An arginine on one helix of our target, a helix-turn-helix protein, lies where all three binding loops of the starting nanobody meet.

The target: MLRCVFIKLREVHIDTDSMLRYDYKEFSAALGKRVKLMRKERGLTLRALVVQHGFHLTQIQRIEKGDGVSVPTLLRIAEVFQIPVEKLIAGLGLVEGGGSRSKSSKK

The starting binder: EVQLVESGGGLVQPGRSLTLSCAASGSIDFFYRMGWYRQAPGKQRELVAAINYRAKTYADSVKGRFTISRDNAKNSIYLQMNSLRPEDTALYYCAREVGMFQDELYWGQGTQVTVSS

Modelled complex:
């Protein structure tokens, strides 16, 4: 389940001393890196995703490049990796307290 | 495979601050969940703070006083501990999930924090 600051009756542990800010480009770039890392960690090739899970090859490539994803495709990715979508997207796109670039270098 | 080394512990008076550091010796991918845990004598190890990429969570007992952060360039996470209390006295451990979204954790050896007047 997505944790949302609009739901005040839940036990949401958001750092309220920092203003919540999101950046879609950062979200898409980080999602692409996360998807690629999870796929590789599990030994899945791009071909396996196409053949076994019905993705189009260019769709997967665009996602891993950070070009963005539709909500239906995001949910499908969560199903493929068997991870709740809220865990899949946890922390993505979040910009902390202004002033800092949010992107991390890949090693 | 991944080695985690904590530092920054010590003896401090109540109300003072400390910063704990945890350096990873291997290549760290910043998409792994990491966190700080603590264990007081005779008690079970408990989560203090966790970071999942940029999402941060805190135990209720430390919320507003402690801040977790990550420095990708130094392959490290930190715990800024302000307004320390005697009940914060514990051995503090750094942890990282073994695999992405898996429950098993790599642990550091711990660093002692003692808060006494």
């Amino acid at each position: 389940m997505l944790r949302c600051v609009f739901i005040k009756l839940r036990e949401v542990h958001i750092d309220t001393d920092s203003m919540l800010r999101y950046d879609y480009k950062e979200f898409s770039a980080a999602l692409g890196k996360r998807v690629k890392l999870m796929r590789k960690e599990r030994g899945l090739t791009l071909r396996a995703l196409v053949v076994q899970h019905g993705f189009h090859l260019t769709q997967i490539q665009r996602i891993e490049k950070g070009d963005g994803v539709s909500v239906p495709t995001l949910l499908r990715i969560a199903e493929v990796f068997q991870i709740p979508v809220e865990k899949l997207i946890a922390g993505l796109g979040l910009v902390e307290g202004g002033g800092s670039r949010s992107k991390s270098s890949k090693k | 495979e991944v080695q985690l080394v904590e530092s920054g512990g010590g003896l401090v008076q109540p109300g003072r601050s400390l910063t704990l550091s945890c350096a990873a010796s291997g290549s760290i991918d910043f998409f792994y969940r990491m966190g700080w845990y603590r264990q007081a004598p005779g008690k079970q190890r408990e989560l203090v703070a966790a970071i999942n990429y940029r999402a941060k969570t805190y135990a209720d007992s430390v919320k507003g006083r402690f801040t977790i952060s990550r420095d990708n360039a130094k392959n490290s996470i930190y715990l800024q501990m302000n307004s320390l209390r005697p009940e914060d006295t514990a051995l503090y451990y750094c942890a990282r999930e073994v695999g992405m979204f898996q429950d098993e954790l790599y642990w550091g050896q711990g660093t002692q924090v003692t808060v006494s007047s």

Every structure and outcome here is a model's prediction, and none comes from an experiment. Numbering runs sequentially along each chain, without an antibody scheme, and that arginine is Arg34. All mutations are in the binder, and each candidate is compared with the best so far, the working design.

How does predicted affinity change with tryptophan in place of Phe31 and leucine in place of Asn52? It rises, and both mutations enter the working design. In CDR1, the larger ring covers the same target residues, Ala30, Lys33, Arg34 and Leu37. In CDR2, position 52 trades a hydrogen bond to target Arg34 for packing against Ala90, while binder Met100 gains contact with that arginine. This comparison alone cannot divide the credit.

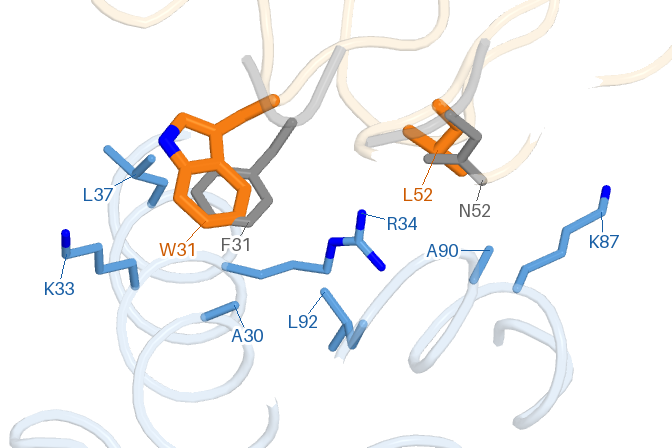
Tryptophan in place of Phe31 and leucine in place of Asn52 near Arg34, Leu37 and Ala90, with old side chains gray, new ones orange and target residues blue. Here and below, any dashes link polar atoms that lie close in one sampled model; some don't hold up in repeat predictions, and the text doesn't count them.

Would a colleague be right to expect poorer binding with phenylalanine in place of Trp31 and lysine in place of Gly99? Yes, predicted binding weakens. The smaller ring loses target Leu37 and the binder shifts, although Lys99 in CDR3 rests against target Glu41, which glycine only grazes.

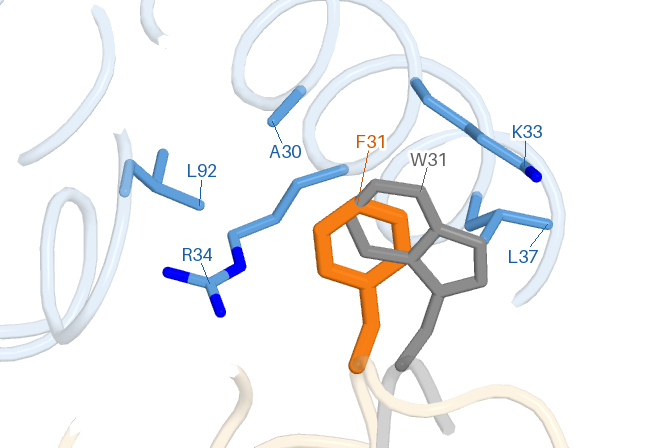
Phenylalanine in place of Trp31, beside target Ala30, Lys33, Arg34 and Leu37.

Does valine in place of Trp31, with glutamate in place of Ala55, hurt or help? It hurts predicted binding badly. In the working design, Trp31 lies along the target helix and Ala55 in CDR2 skims target Ala90 and Gly91. The candidate cannot be placed reliably, so lost ring surface and added charge both remain suspects.

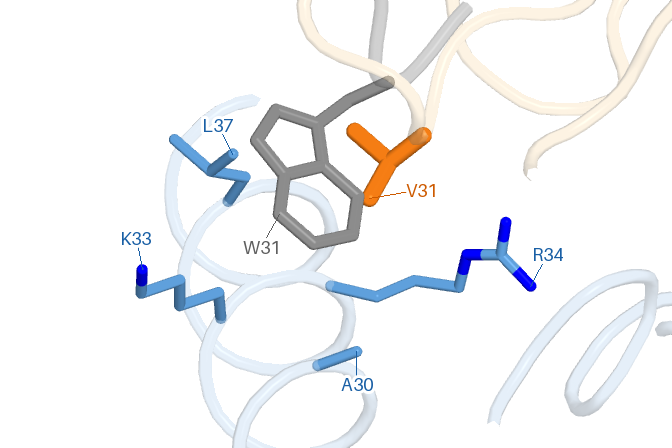
Valine in place of Trp31, overlaid on the earlier pose beside target Ala30, Lys33, Arg34 and Leu37.

Is phenylalanine in place of Trp31 tolerated on its own? No, predicted affinity drops, and the binder's placement becomes uncertain. This isolates tryptophan's contribution: its broader ring probably covers target Ala30, Leu37 and the hydrocarbon stems of Lys33 and Arg34 more fully.

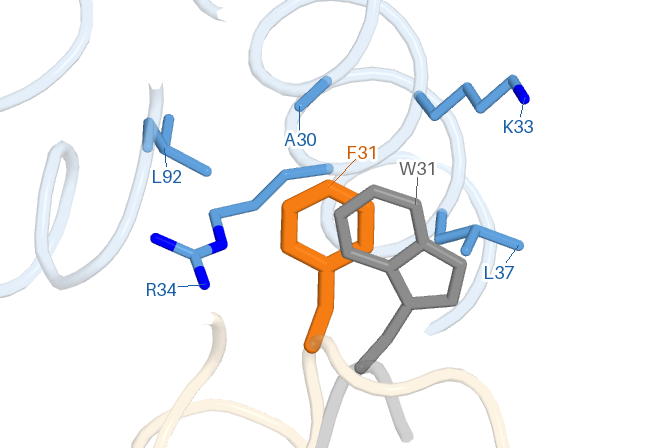
Phenylalanine in place of Trp31, overlaid on the earlier pose near target Lys33, Arg34 and Leu37.

Is asparagine in place of Phe101 an upgrade? No, it is a steep predicted downgrade. Phe101, in CDR3, nestles among target Arg34, Met38, Ile83 and Lys87, whereas the candidate finds no dependable arrangement. A small polar amide seems ill suited to a patch of nonpolar side chains and long carbon stems.

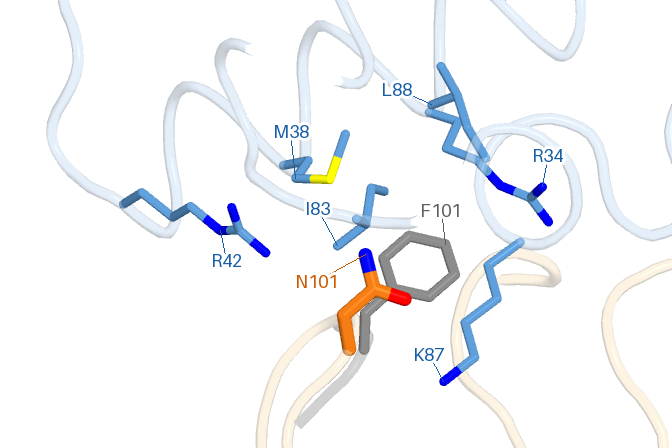
Asparagine in place of Phe101, overlaid on the earlier pose among target Arg34, Met38, Ile83 and Lys87.

What happens to predicted affinity with valine in place of Phe101? It falls sharply, again without a trustworthy structure. Valine is nonpolar, so that property alone is insufficient. Spanning target Met38 and Ile83 apparently takes the ring's reach or flat shape.

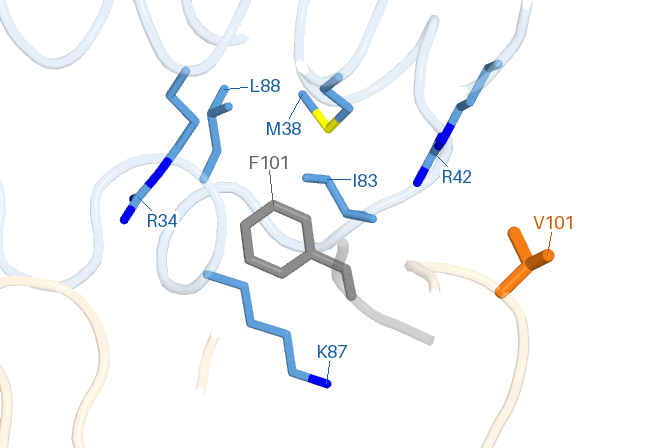
Valine in place of Phe101, overlaid on the earlier pose near target Met38, Ile83 and Lys87.

Is it true that histidine in place of Tyr32 weakens binding? No, predicted binding is comparable, and the working design keeps tyrosine. Although the binder shifts, either CDR1 ring lies against target Glu41 and hydrogen-bonds to it, which may explain the even exchange.

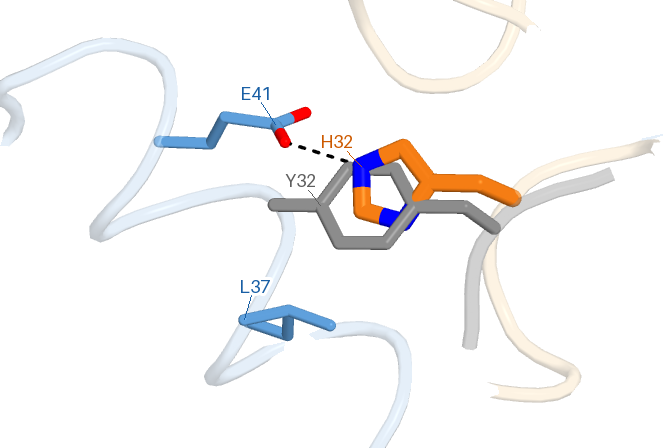
Histidine in place of Tyr32, beside target Leu37 and Glu41.

Do lysine in place of Arg54 and lysine in place of Gly99 hurt or help? They help predicted binding, and both are carried forward. Arg54 in CDR2 contacts target Gly91 and forms a salt bridge with Glu26. Lys54 instead lies against target Leu94 and Glu96, preserving a hydrogen bond to the Leu94 backbone. Lys99 turns a glancing contact with target Glu41 into packing. Both lysines have acidic neighbours, but either mutation could account for the gain.

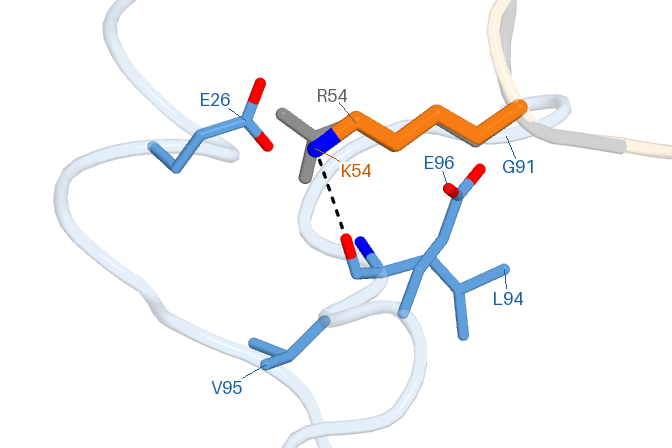
Lysine in place of Arg54, near target Glu26, Gly91, Leu94 and Glu96.

Can this design take valine in place of Trp31 without losing affinity? No, the predicted loss is large, and no reliable complex emerges. A short, branched side chain presumably cannot cover the target helix from Ala30 to Leu37, which fits the milder penalty for phenylalanine.

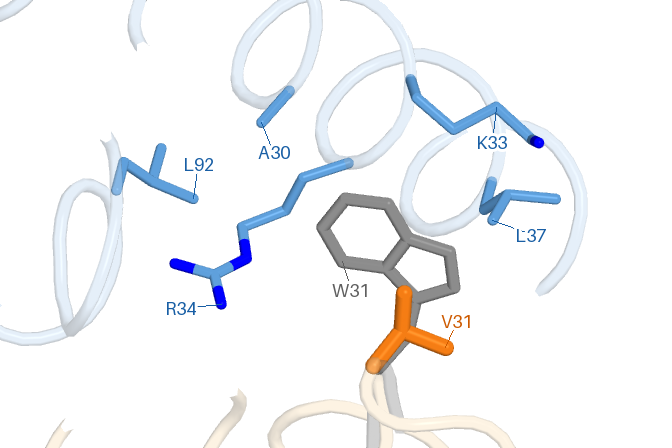
Valine in place of Trp31, overlaid on the earlier pose along target Ala30, Lys33, Arg34 and Leu37.

Would asparagine in place of Tyr53 be an upgrade? No, the model predicts a major downgrade. This CDR2 tyrosine hydrogen-bonds to target Glu26 and rests on Ala30, Gly91 and Leu92. Asparagine retains only Gly91, bonding to its backbone. The binder shifts, bringing its Tyr37 to target Leu9 and its Leu52 to target Val12, apparently without making up for the lost ring.

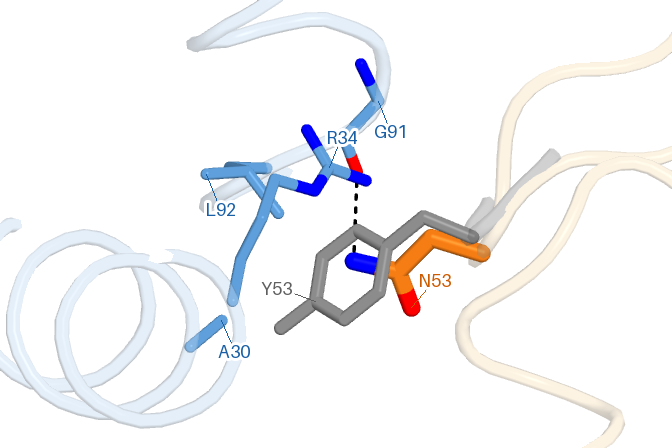
Asparagine in place of Tyr53 near target Ala30, Gly91 and Leu92, with the old binder overlaid on the new pose.

Where does predicted affinity go with glutamate in place of Leu52 and isoleucine in place of Phe101? It falls a long way. The original residues touch target Ala90 and the patch around Met38, respectively, and their replacements cannot be located with confidence. Given the other mutations at 101, losing the ring could suffice, but glutamate's share is unknown.

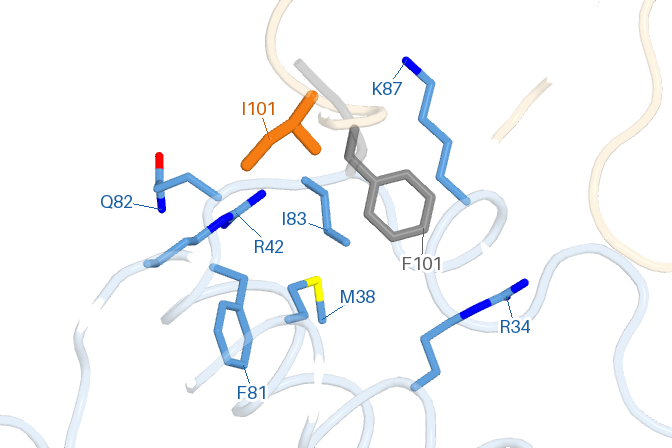
Isoleucine in place of Phe101, overlaid on the earlier pose among target Arg34, Met38, Ile83 and Lys87.

Should we believe someone who says tyrosine in place of Leu52 makes a poorer binder? Yes, predicted binding is weaker. Both side chains sit against target Ala90, so the contacts leave the difference unexplained.

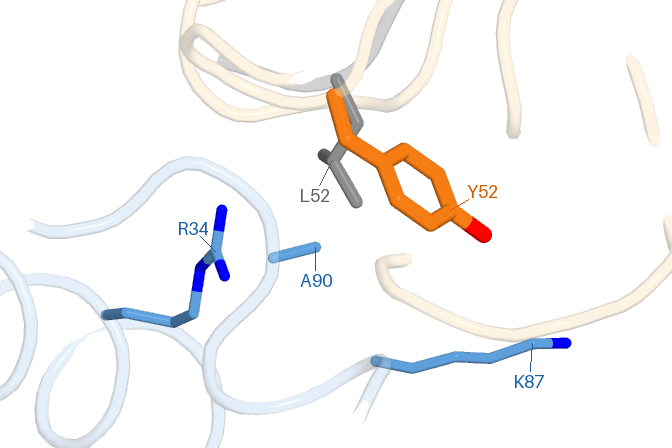
Tyrosine in place of Leu52, beside target Arg34, Lys87 and Ala90.

Does it hurt or help to put arginine in place of Leu52 and glutamine in place of Tyr53? Neither, by prediction, so the working design stands. The binder docks differently: position 52 leaves target Ala90 for a salt bridge with Glu41, while position 53 gives up tyrosine's contacts and merely brushes target Arg42 and Gln82. The tie therefore says little about whether these residues suit the original arrangement.

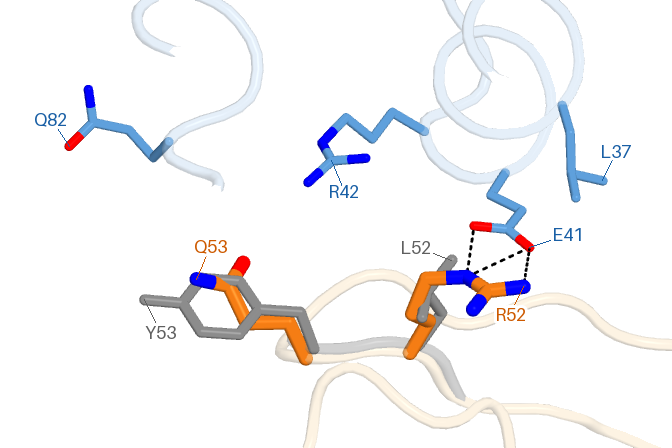
Arginine in place of Leu52 and glutamine in place of Tyr53 near target Glu41, Arg42 and Gln82, with the old binder overlaid on the new pose.

Are glycine in place of Tyr32 and arginine in place of Lys54 tolerated together? No, much predicted affinity is lost, and the docking is uncertain. Glycine removes the side chain that bonds to target Glu41. Since arginine, like lysine, can reach the backbone of target Leu94, glycine is the likelier cause, though it is never tested alone.

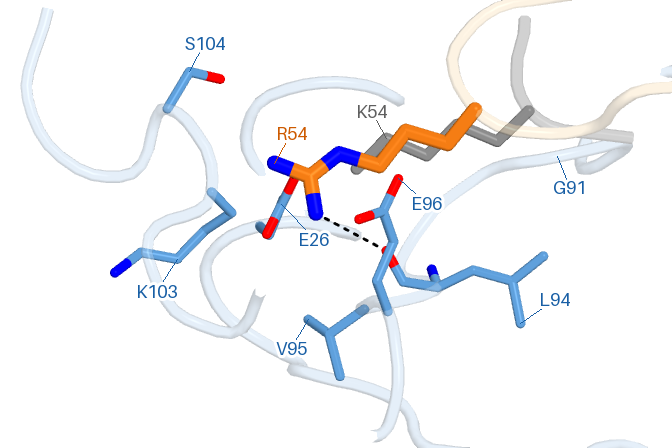
Arginine in place of Lys54, near target Glu26, Leu94 and Glu96.

Is isoleucine in place of Leu52, with aspartate in place of Ala55, an upgrade? No, it is a severe predicted downgrade. Where leucine rests on target Ala90, isoleucine scarcely reaches it or Arg34. Aspartate keeps alanine's contact with Ala90, and binder Lys54 stops packing against target Leu94. A charge against a nonpolar surface may be costly, but so may the altered branching.

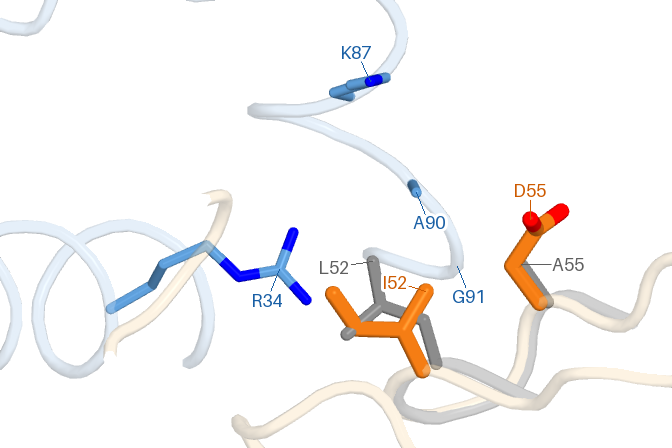
Isoleucine in place of Leu52 and aspartate in place of Ala55, near target Arg34, Ala90 and Gly91.

How does predicted affinity respond to isoleucine in place of Met100? It falls. Both CDR3 residues touch target Leu37 and Met38 and use their backbone to hydrogen-bond with Glu41 and Arg42. Isoleucine even adds packing against Glu41, so the contacts offer no clear reason. The binder does shift, perhaps because flexible methionine fits more easily.

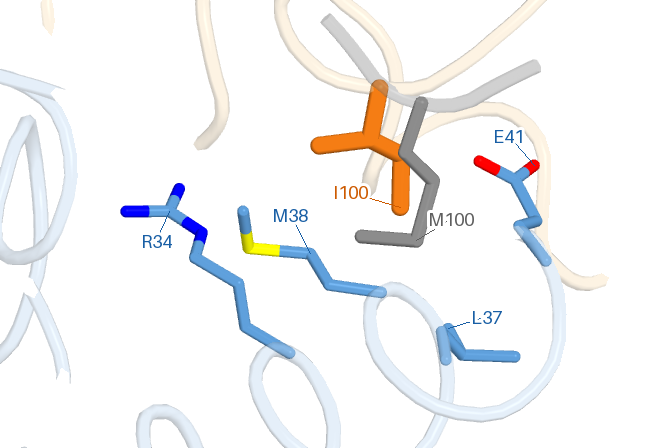
Isoleucine in place of Met100, beside target Leu37, Met38 and Glu41.

Is a colleague justified in expecting weaker binding with aspartate in place of Phe30? No, predicted binding is far stronger, and the mutation joins the working design. Neither residue at this CDR1 position touches the target consistently, and binder Leu52 actually loses its contact with target Ala90. The contacts do not explain the gain, though aspartate might suit an exposed loop better.

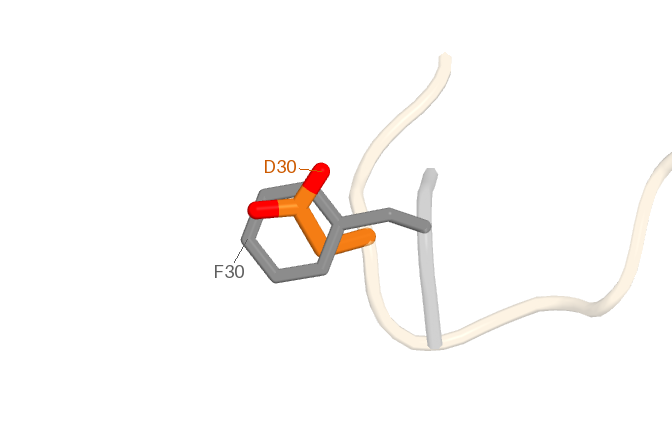
Aspartate in place of Phe30, with no target residue near enough to show.

Do glycine in place of Lys99 and isoleucine in place of Met100 hurt or help? They hurt predicted binding, and neither is kept. Glycine all but loses lysine's contact with target Glu41. Isoleucine retains target Leu37 and Met38, adding packing against Glu41 and a bond from its backbone to Arg42. Because isoleucine is unfavorable alone, we cannot assign glycine a cost.

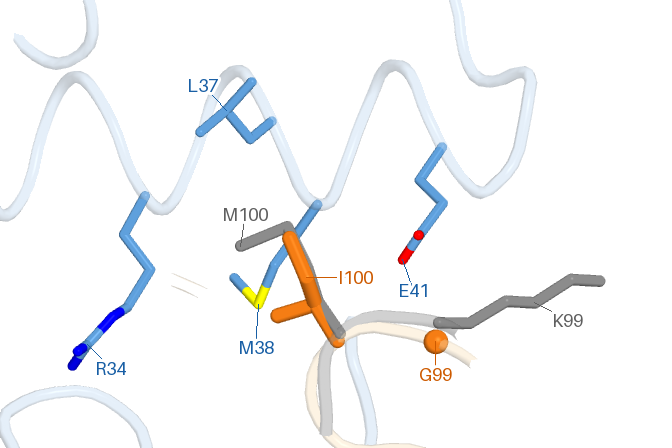
Glycine in place of Lys99 and isoleucine in place of Met100, near target Leu37, Met38 and Glu41.

The best design overall carries Asp30, Trp31, Leu52, Lys54 and Lys99. Its interface is modelled with confidence, and it is predicted to bind far better than the start.

Its sequence: EVQLVESGGGLVQPGRSLTLSCAASGSIDDWYRMGWYRQAPGKQRELVAAILYKAKTYADSVKGRFTISRDNAKNSIYLQMNSLRPEDTALYYCAREVKMFQDELYWGQGTQVTVSS

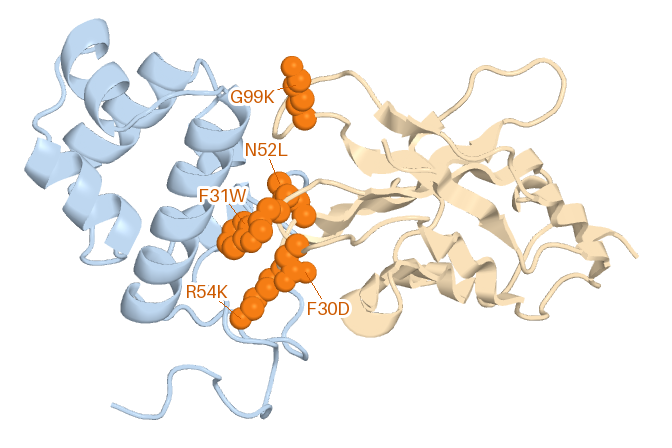
The whole final complex, with the target pale blue, the binder pale orange and side chains that differ from the start as orange spheres.

What, then, does this target want? The predictions favor large aromatic side chains at three binder positions: Trp31 along the target helix from Ala30 to Leu37, Phe101 among target Arg34, Met38, Ile83 and Lys87, and Tyr53 between target Glu26 and the loop at Gly91. They prefer methionine to isoleucine at binder position 100, and accept either tyrosine or histidine at 32 as a hydrogen-bonding ring for target Glu41. They also favor the binder's lysines at 54 and 99, taken as a pair, and aspartate at 30, outside the contact surface.

In this binding arrangement, the predictions discourage shrinking those three aromatic residues or putting tyrosine at binder position 52. Glycine at 32, glutamate or isoleucine at 52, and acids at 55 also look unpromising, although each is seen only alongside another mutation.